The target is Maintenance of telomere capping protein 2 (MTC2) from Saccharomyces cerevisiae.

Target sequence: MGDHNLPDFQTCLKFSVTAKKSFLCMYRDSVSKEKLASSMPSTCDIQLKRAINDAYPGGGIKVTVLNSTTASLDSLATTHVKEFEIVIIPDINSLLQPDQAKLVKIMRDCTVAIEKAQSTRIFIGVVHWNNPVQPSGAAKDGDEAGKPAPKTRIFLPTSLRMGAWLKHKFWFACAPPYLDFESSTESSINTRANNSIGMAEEEKQEPESKRSIILNEEANLNDVFVGSTVRRYILDIMVHLRTHRLTYNAKAGGVYTNSLDDVVLLSRLIGLHSGKMFVSPSHVKEASRWYFPMHLELVQRSSMDSSLLYGSDPNLVDEMLEKLAKIKCEEVNEFENPLFLESLVVKNVLSKVVPPV

Starting nanobody, numbered sequentially along the chain: EVQLVESGGRLVRTGGSLRLSCAASGFTFSSYVMGWFRQAPGKEREVVAAISYSGGSTWHADFVKGRFTISRDNAKNTVYLQMNSLKPEDTAVYYCAASPYFGTLEDWTYQYWGQGTQVTVSS

The two are predicted to dock like this:
Amino acid sequence: MGDHNLPDFQTCLKFSVTAKKSFLCMYRDSVSKEKLASSMPSTCDIQLKRAINDAYPGGGIKVTVLNSTTASLDSLATTHVKEFEIVIIPDINSLLQPDQAKLVKIMRDCTVAIEKAQSTRIFIGVVHWNNPVQPSGAAKDGDEAGKPAPKTRIFLPTSLRMGAWLKHKFWFACAPPYLDFESSTESSINTRANNSIGMAEEEKQEPESKRSIILNEEANLNDVFVGSTVRRYILDIMVHLRTHRLTYNAKAGGVYTNSLDDVVLLSRLIGLHSGKMFVSPSHVKEASRWYFPMHLELVQRSSMDSSLLYGSDPNLVDEMLEKLAKIKCEEVNEFENPLFLESLVVKNVLSKVVPPV
Amino acid sequence: EVQLVESGGRLVRTGGSLRLSCAASGFTFSSYVMGWFRQAPGKEREVVAAISYSGGSTWHADFVKGRFTISRDNAKNTVYLQMNSLKPEDTAVYYCAASPYFGTLEDWTYQYWGQGTQVTVSS
Repeated sequence: MGDHNLPDFQTCLKFSVTAKKSFLCMYRDSVSKEKLASSMPSTCDIQLKRAINDAYPGGGIKVTVLNSTTASLDSLATTHVKEFEIVIIPDINSLLQPDQAKLVKIMRDCTVAIEKAQSTRIFIGVVHWNNPVQPSGAAKDGDEAGKPAPKTRIFLPTSLRMGAWLKHKFWFACAPPYLDFESSTESSINTRANNSIGMAEEEKQEPESKRSIILNEEANLNDVFVGSTVRRYILDIMVHLRTHRLTYNAKAGGVYTNSLDDVVLLSRLIGLHSGKMFVSPSHVKEASRWYFPMHLELVQRSSMDSSLLYGSDPNLVDEMLEKLAKIKCEEVNEFENPLFLESLVVKNVLSKVVPPV
Repeated sequence: EVQLVESGGRLVRTGGSLRLSCAASGFTFSSYVMGWFRQAPGKEREVVAAISYSGGSTWHADFVKGRFTISRDNAKNTVYLQMNSLKPEDTAVYYCAASPYFGTLEDWTYQYWGQGTQVTVSS
């Protein structure tokens, strides 16, 4: 069920390094999180550091872990790094609103520095989430005397604990990297074996080759053609998302004008990854499945929904939300995604918008 | 069955120190933002301090900044308010509260509340 799953970390990392974009990594919060927190530093930062080092061996990328504390944010604002830097924020959604606003400002300054070719710093925000399998007020209390607290929200996750301005600094969300302690050992063994076999002939080339490969990927990305009909297709998807019955119209459904540039860029990356020098409608559909679920703003009940169409029955909206919320998490693996409902809205829009050609 | 029980409120002299504790039960404490609020007689309840569920992100109101420190111990399901350099204006009932939402400083976003503990600062 790839349409409803978060994209894999390795592909998301490579796309984000090439595009110089920040992204989120979604870690499912479980009862074992408390055990891990009590015995050692966050294991997500260890996992992410390892996955980044495996993808970019040889130290072309500096990896920094920024603890989600007020003091760490203050320190980050004053540091400069000449290398390509990835800053991991292991528990980004633990920041209170004032610290989230501070991070938005830091990330804005980093974006300006990238645009001026002064430095490159991108962020991986780790979002810890839980499945609201038993949301409060859902079932057996039987709401007092017909209170409108609808059961339609029992499976909607609470907010990712991120303000909209911070979320929009990240272009998509991915699954955590696969971690296998034996695989890590085998990777180390494979590195030793490669060094044993071909070390003398290839060592002078490896730093130059990797920097050259990175520069070639950027050049190839800029050459990926995007036709005007494809751009119109992206705009049509955006309009349908903004006007969808389940999106919160007062915030444009979470779909802002800068989304066009990001979806175009992601579509180019997907096209290039598939060996094409042009963007097709299928690349746009995949880019849309990656990008939009993280940015959509869904209604939570009809009483909050100022975007209902004229003559729309609020009870129909609540019924639709109830049907979406009744999809049980344990039925299929696609509920391992905190953005599953948003992904269903994207899938619905993609099924209705006619692609070019 | 959710309970938040404050303790440690008492009479202290101006310039004194006091530590409030709030023991939590009946919910997953480490998943909640914790806050301290206070209400003086005839005044509206106001937020004093808030702490993220990990403890790394904290906020303190300007009127207590540098004097009060919020902290938490997730292993003990307890949140604390260390109150130093107390002033007569700090006299109030202090409430601990829990919110499942991020970063909020508004009382209406807090789902669970304690019964309060009285702090009185004499001149």

All structures and effects of sequence changes are inferred from computational predictions, not measured.

Once trial 1 introduces A50D, S52I and T104Q, the predicted interaction weakens. Neither the starting binder nor this variant, altered in CDR2 and CDR3, is placed reliably on the target, so contacts cannot explain the decline. The starting design remains the incumbent, the best so far.

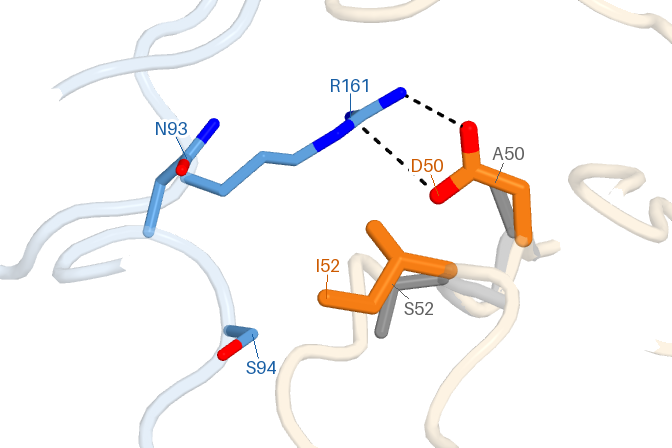
S52I and A50D near target Asn93, Ser94 and Arg161, with the old binder laid onto the new pose, old side chains gray, new ones orange and target residues blue. Each close-up shows one of several predicted models, with close polar atoms joined by dashes; the text counts only contacts that most of the models share.

In trial 2, S31N, V33T, S99E and Q111D produce tighter predicted binding and are carried forward. The binder now has a defined position. In CDR1, Asn31 hydrogen-bonds to target Asn130 and, through its backbone, to target Arg161, while Thr33 grazes target Leu96. The new CDR3 residues make no lasting contact. Asparagine's longer reach may help anchor CDR1, but no substitution is tested alone.

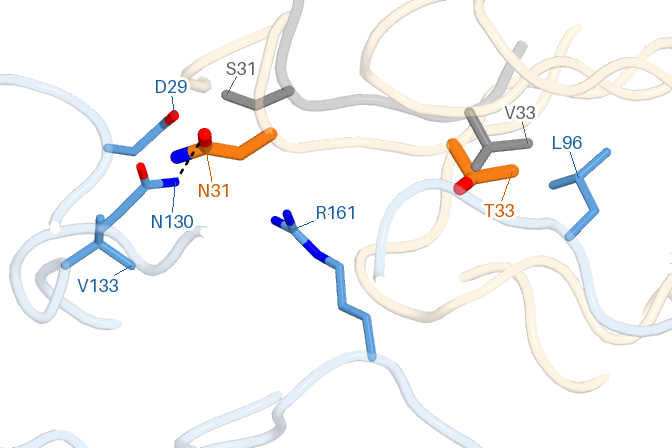
S31N and V33T with target Leu96, Asn130 and Arg161.

Following T33A and F102L in trial 3, the modelled complex probably shows impaired binding, and the incumbent stays. Binder Ala33 loses touch with target Leu96. In CDR3, Leu102 keeps the backbone hydrogen bond with target Gln97 but, unlike phenylalanine, does not pack against Gln97 or Gln100. The binder also shifts, separating its Trp59 from target Pro98.

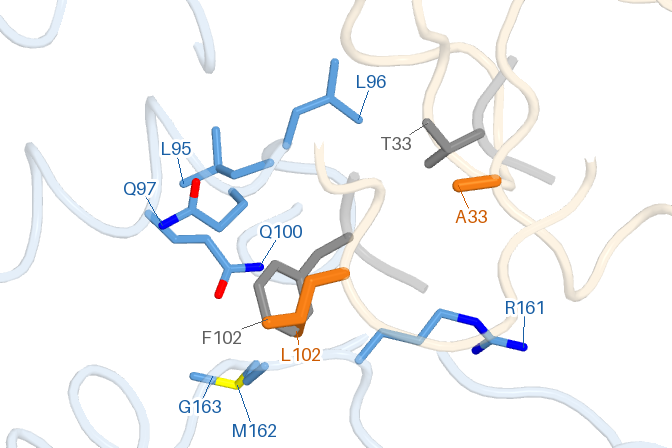
F102L and T33A with target Leu96, Gln97, Gln100 and Arg161.

Introduced in trial 4, T33A and L105V lower the predicted affinity and are dropped. Leu105 in CDR3 rests against target Pro98 in the incumbent, whereas the variant has no dependable placement. Valine may be too short for that hydrophobic contact, though T33A could also be responsible.

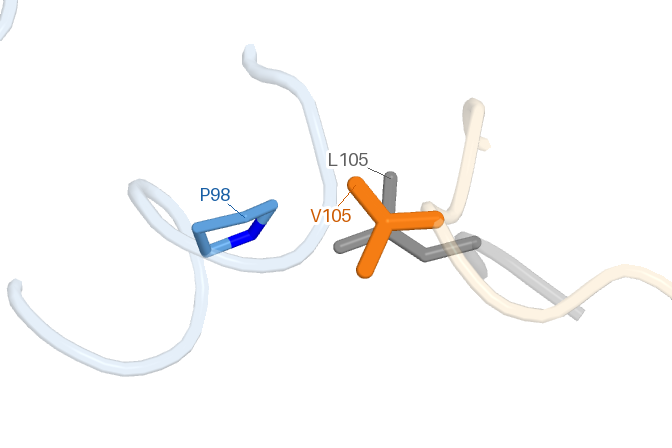
L105V with target Pro98.

Once T33A, E106R and D107S are made in trial 5, the binder is expected to grip more loosely than the incumbent, which stands. Binder residue 33 still grazes target Leu96, and CDR3 positions 106 and 107 have no stable partner before or after. The contacts leave this result unexplained.

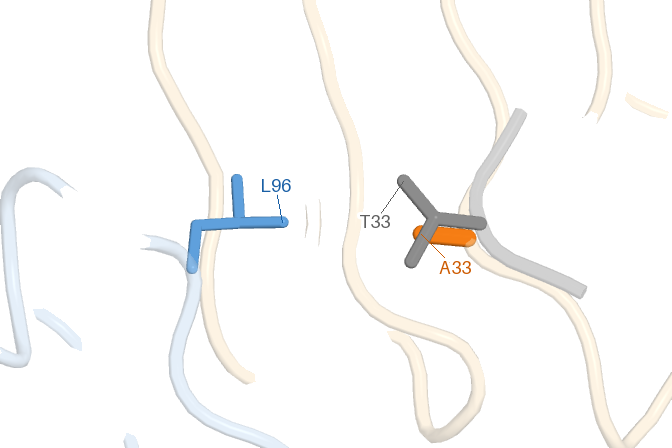
T33A with target Leu96.

With T33A and A50T introduced in trial 6, the computed interaction weakens sharply, and both are discarded. Binder Thr33 and Ala50 each brush target Leu96 beforehand; afterwards the binder's position is uncertain. A branched threonine at 50 might crowd this spot, but its effect is not isolated.

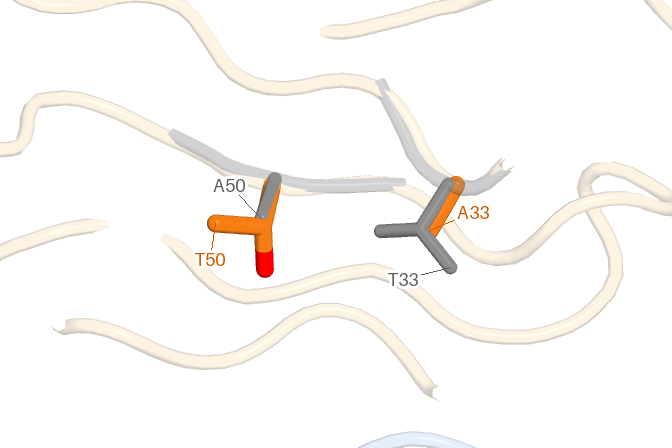
T33A and A50T, with the old binder laid onto the new pose.

What T33A, T104Y and W108S produce in trial 7 is much weaker predicted binding, so the incumbent holds. No reliable arrangement remains. In the incumbent's CDR3, Thr104 only skims target Gln97 and Trp108 has no steady partner. Tyrosine may be too bulky, or the tryptophan may support the loop's own shape.

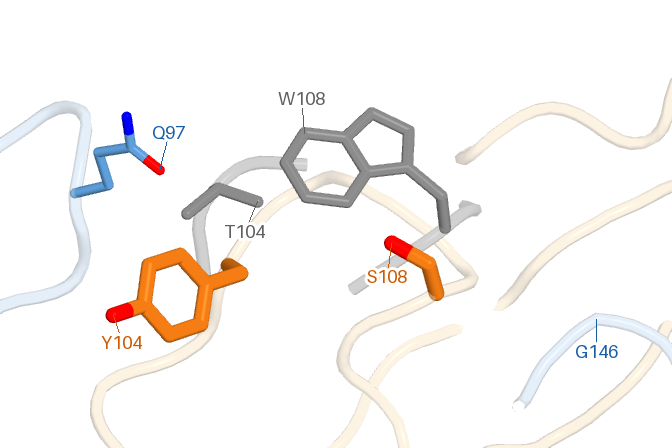
T104Y and W108S with target Gln97 and Gly146.

Following T33H, S54R and D111Q in trial 8, the complex shows improved predicted binding, giving a new incumbent. In CDR2, Ser54 scarcely reaches target Asp91 and Ser94, whereas the long, positive Arg54 forms salt bridges with target Asp29 and Asp91 and lies against His128. Binder His33 makes only light contact, and the restored Gln111 nothing lasting. Charge pairing is a plausible, though unisolated, contributor.

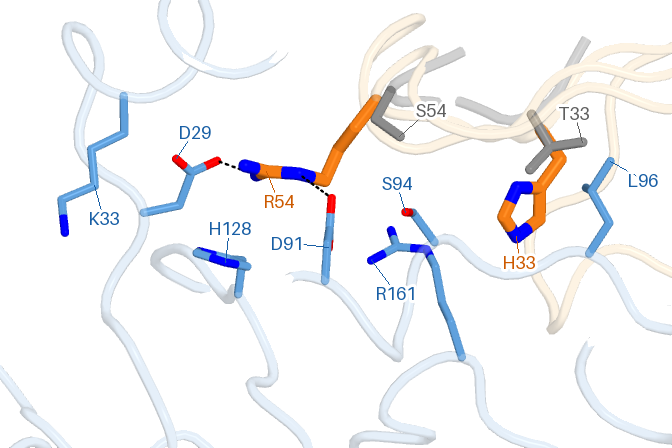
S54R and T33H with target Asp29, Asp91, Leu96 and His128.

Introduced alone in trial 9, H33A compromises the predicted affinity and is rejected. Alanine gives up histidine's light contacts with target Leu96 and Arg161, and binder Phe102 trades its backbone hydrogen bond to target Gln100 for packing. Even a lightly touching side chain can apparently matter, so Ala33 may have contributed to the earlier losses.

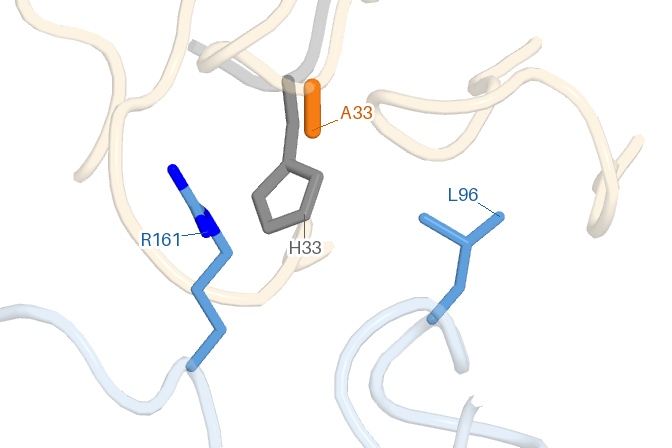
H33A with target Leu96 and Arg161.

Once T28I, Y53Q and W59V are made in trial 10, the binder is expected to grip far more loosely, and none is kept. In the incumbent, Thr28 meets target Val133, Trp59 covers target Pro98, and Tyr53 packs against target Ser94 and Arg161 while hydrogen-bonding to Asn93 and the His128 backbone. The variant cannot be placed reliably, perhaps because CDR2 loses so much aromatic surface.

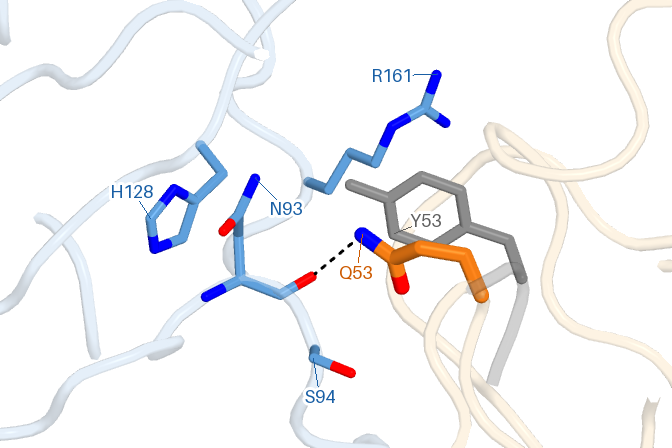
Y53Q with target Asn93, Ser94, His128 and Arg161.

Once trial 11 introduces H33A, Y53W and P100S, the predicted interaction persists about unaltered, and the incumbent stays. The binder shifts, with Trp53 lying against target His128 and Arg161 and hydrogen-bonding to the Asn93 backbone. Ser100 in CDR3 grazes target Thr158 and Arg161. Since H33A alone is unfavorable, its companions appear to compensate.

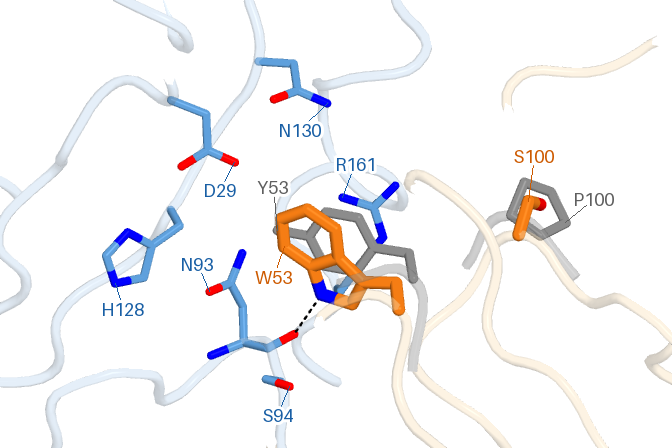
Y53W and P100S with target Asn93, His128 and Arg161.

In trial 12, H33N, S52N and F102M produce tighter predicted binding and make the next incumbent. Both asparagines pack against target Leu96, and Asn52 hydrogen-bonds to the target's Ser94 backbone. Flexible Met102 keeps phenylalanine's contact with target Arg161 and Met162. As the binder shifts, its Tyr53 loses hydrogen bonds, while its Ser57 gains them to target Asp99 and the Leu96 backbone. A closer fit along this target loop may explain the joint gain.

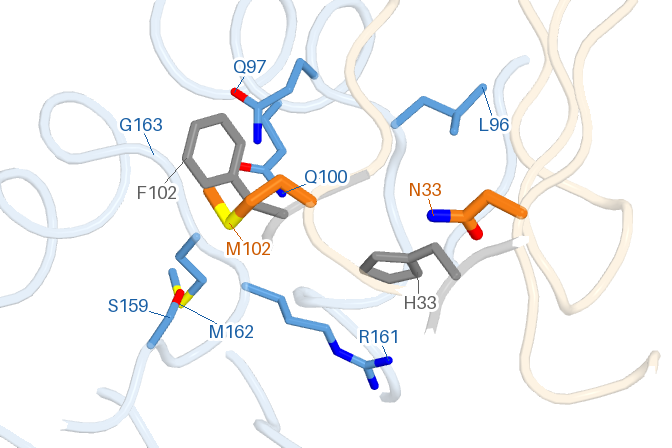
F102M and H33N with target Leu96, Gln97, Arg161 and Met162.

Following T104S in trial 13, modelled binding is probably impaired, so threonine stays. Without its methyl group, this CDR3 residue only skims target Gln97 instead of packing against it. The binder moves, and its Asn33 and Asn52 lose their packing against target Leu96, which new hydrogen bonds from CDR2 seem not to offset.

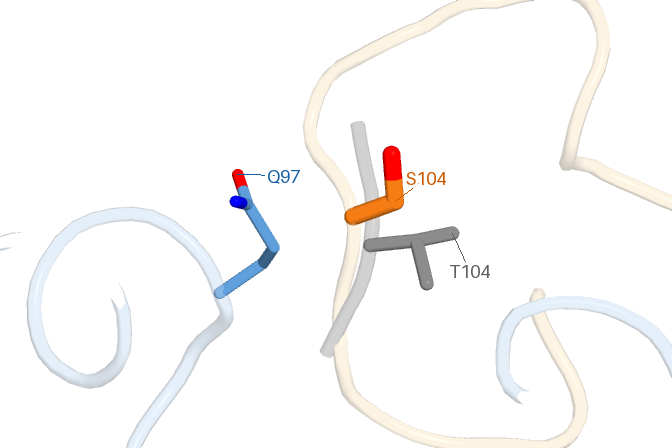
T104S with target Gln97.

Introduced in trial 14, N52L and Q111W greatly reduce the predicted affinity and are discarded. The binder no longer has a settled position. Leucine cannot reproduce the side-chain hydrogen bond from binder Asn52 to the target's Ser94 backbone. That is a likely cause, although tryptophan at the previously unengaged position 111 could disturb CDR3.

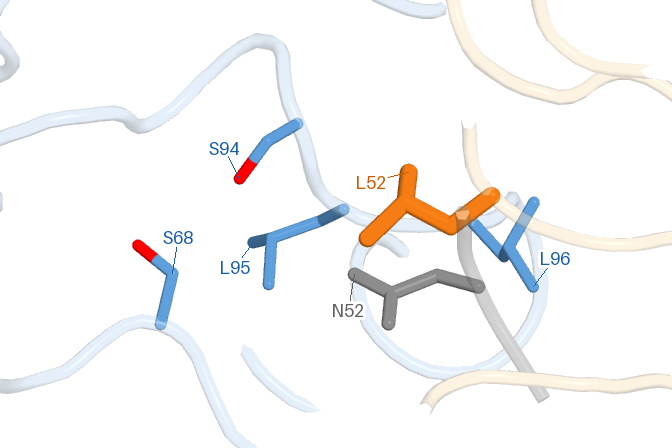
N52L with target Ser94, Leu95 and Leu96.

Once R54T, T58Y and T104S are made in trial 15, the binder is expected to grip more tightly than the incumbent, and all are kept. In a shifted pose, CDR2's Tyr58 retains the backbone hydrogen bond to target Thr70 and adds packing against it. Binder Thr54 gives up the salt bridge to target Asp91, and Ser104 only brushes target Gln97. The aromatic ring may outweigh these losses, but the credit belongs to the combination.

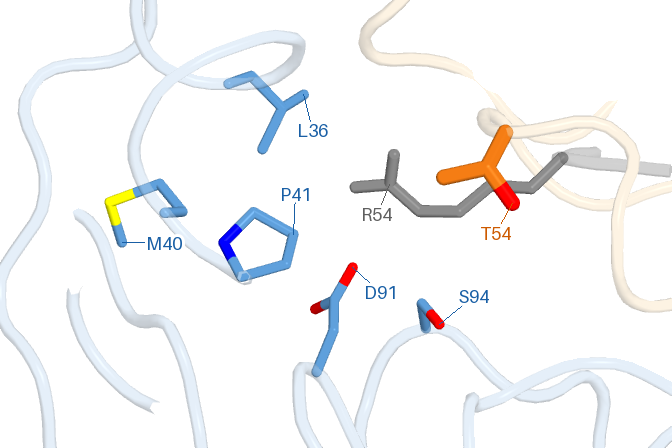
R54T with target Asp91 and Ser94.

The best design overall, predicted to bind far better than the start, is: EVQLVESGGRLVRTGGSLRLSCAASGFTFSNYNMGWFRQAPGKEREVVAAINYTGGSYWHADFVKGRFTISRDNAKNTVYLQMNSLKPEDTAVYYCAAEPYMGSLEDWTYQYWGQGTQVTVSS

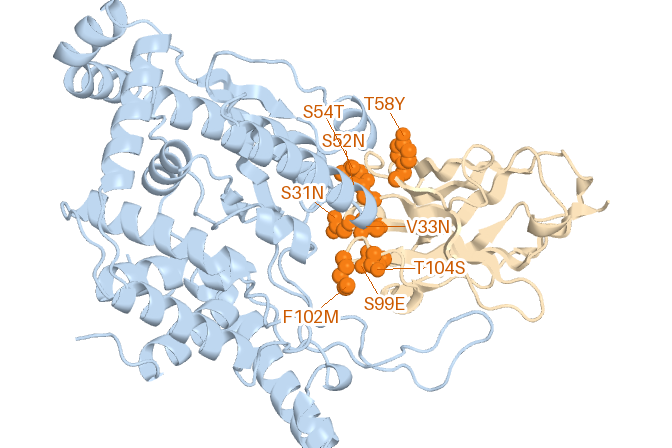
The final complex, with the target pale blue, the binder pale orange and side chains that differ from the start as orange spheres.

The predictions favor a binder that fits closely along target Ser94 to Asp99, with CDR2 carrying most of the interface. There they favor compact hydrogen-bonding side chains at Asn52 and Ser57, and aromatic ones at Tyr53, Tyr58 and Trp59, facing target Ser94, Thr70 and Pro98 respectively. Binder Asn33 supplies packing against target Leu96, and hydrophobic Leu105 against target Pro98. Backbone hydrogen bonds join binder Gly56 and Tyr58 to target Thr70, and binder Met102 and Gly103 to target Gln97, so loop shape probably matters too. A salt bridge from binder position 54 appears dispensable.

The predictions argue most directly against alanine at binder position 33, and tentatively against T104S alone. On evidence from combined substitutions only, they also disfavor hydrophobic replacements at 52, larger residues at 50, shortening Leu105, tyrosine at 104, and removing the aromatic rings at 53, 59 or 108.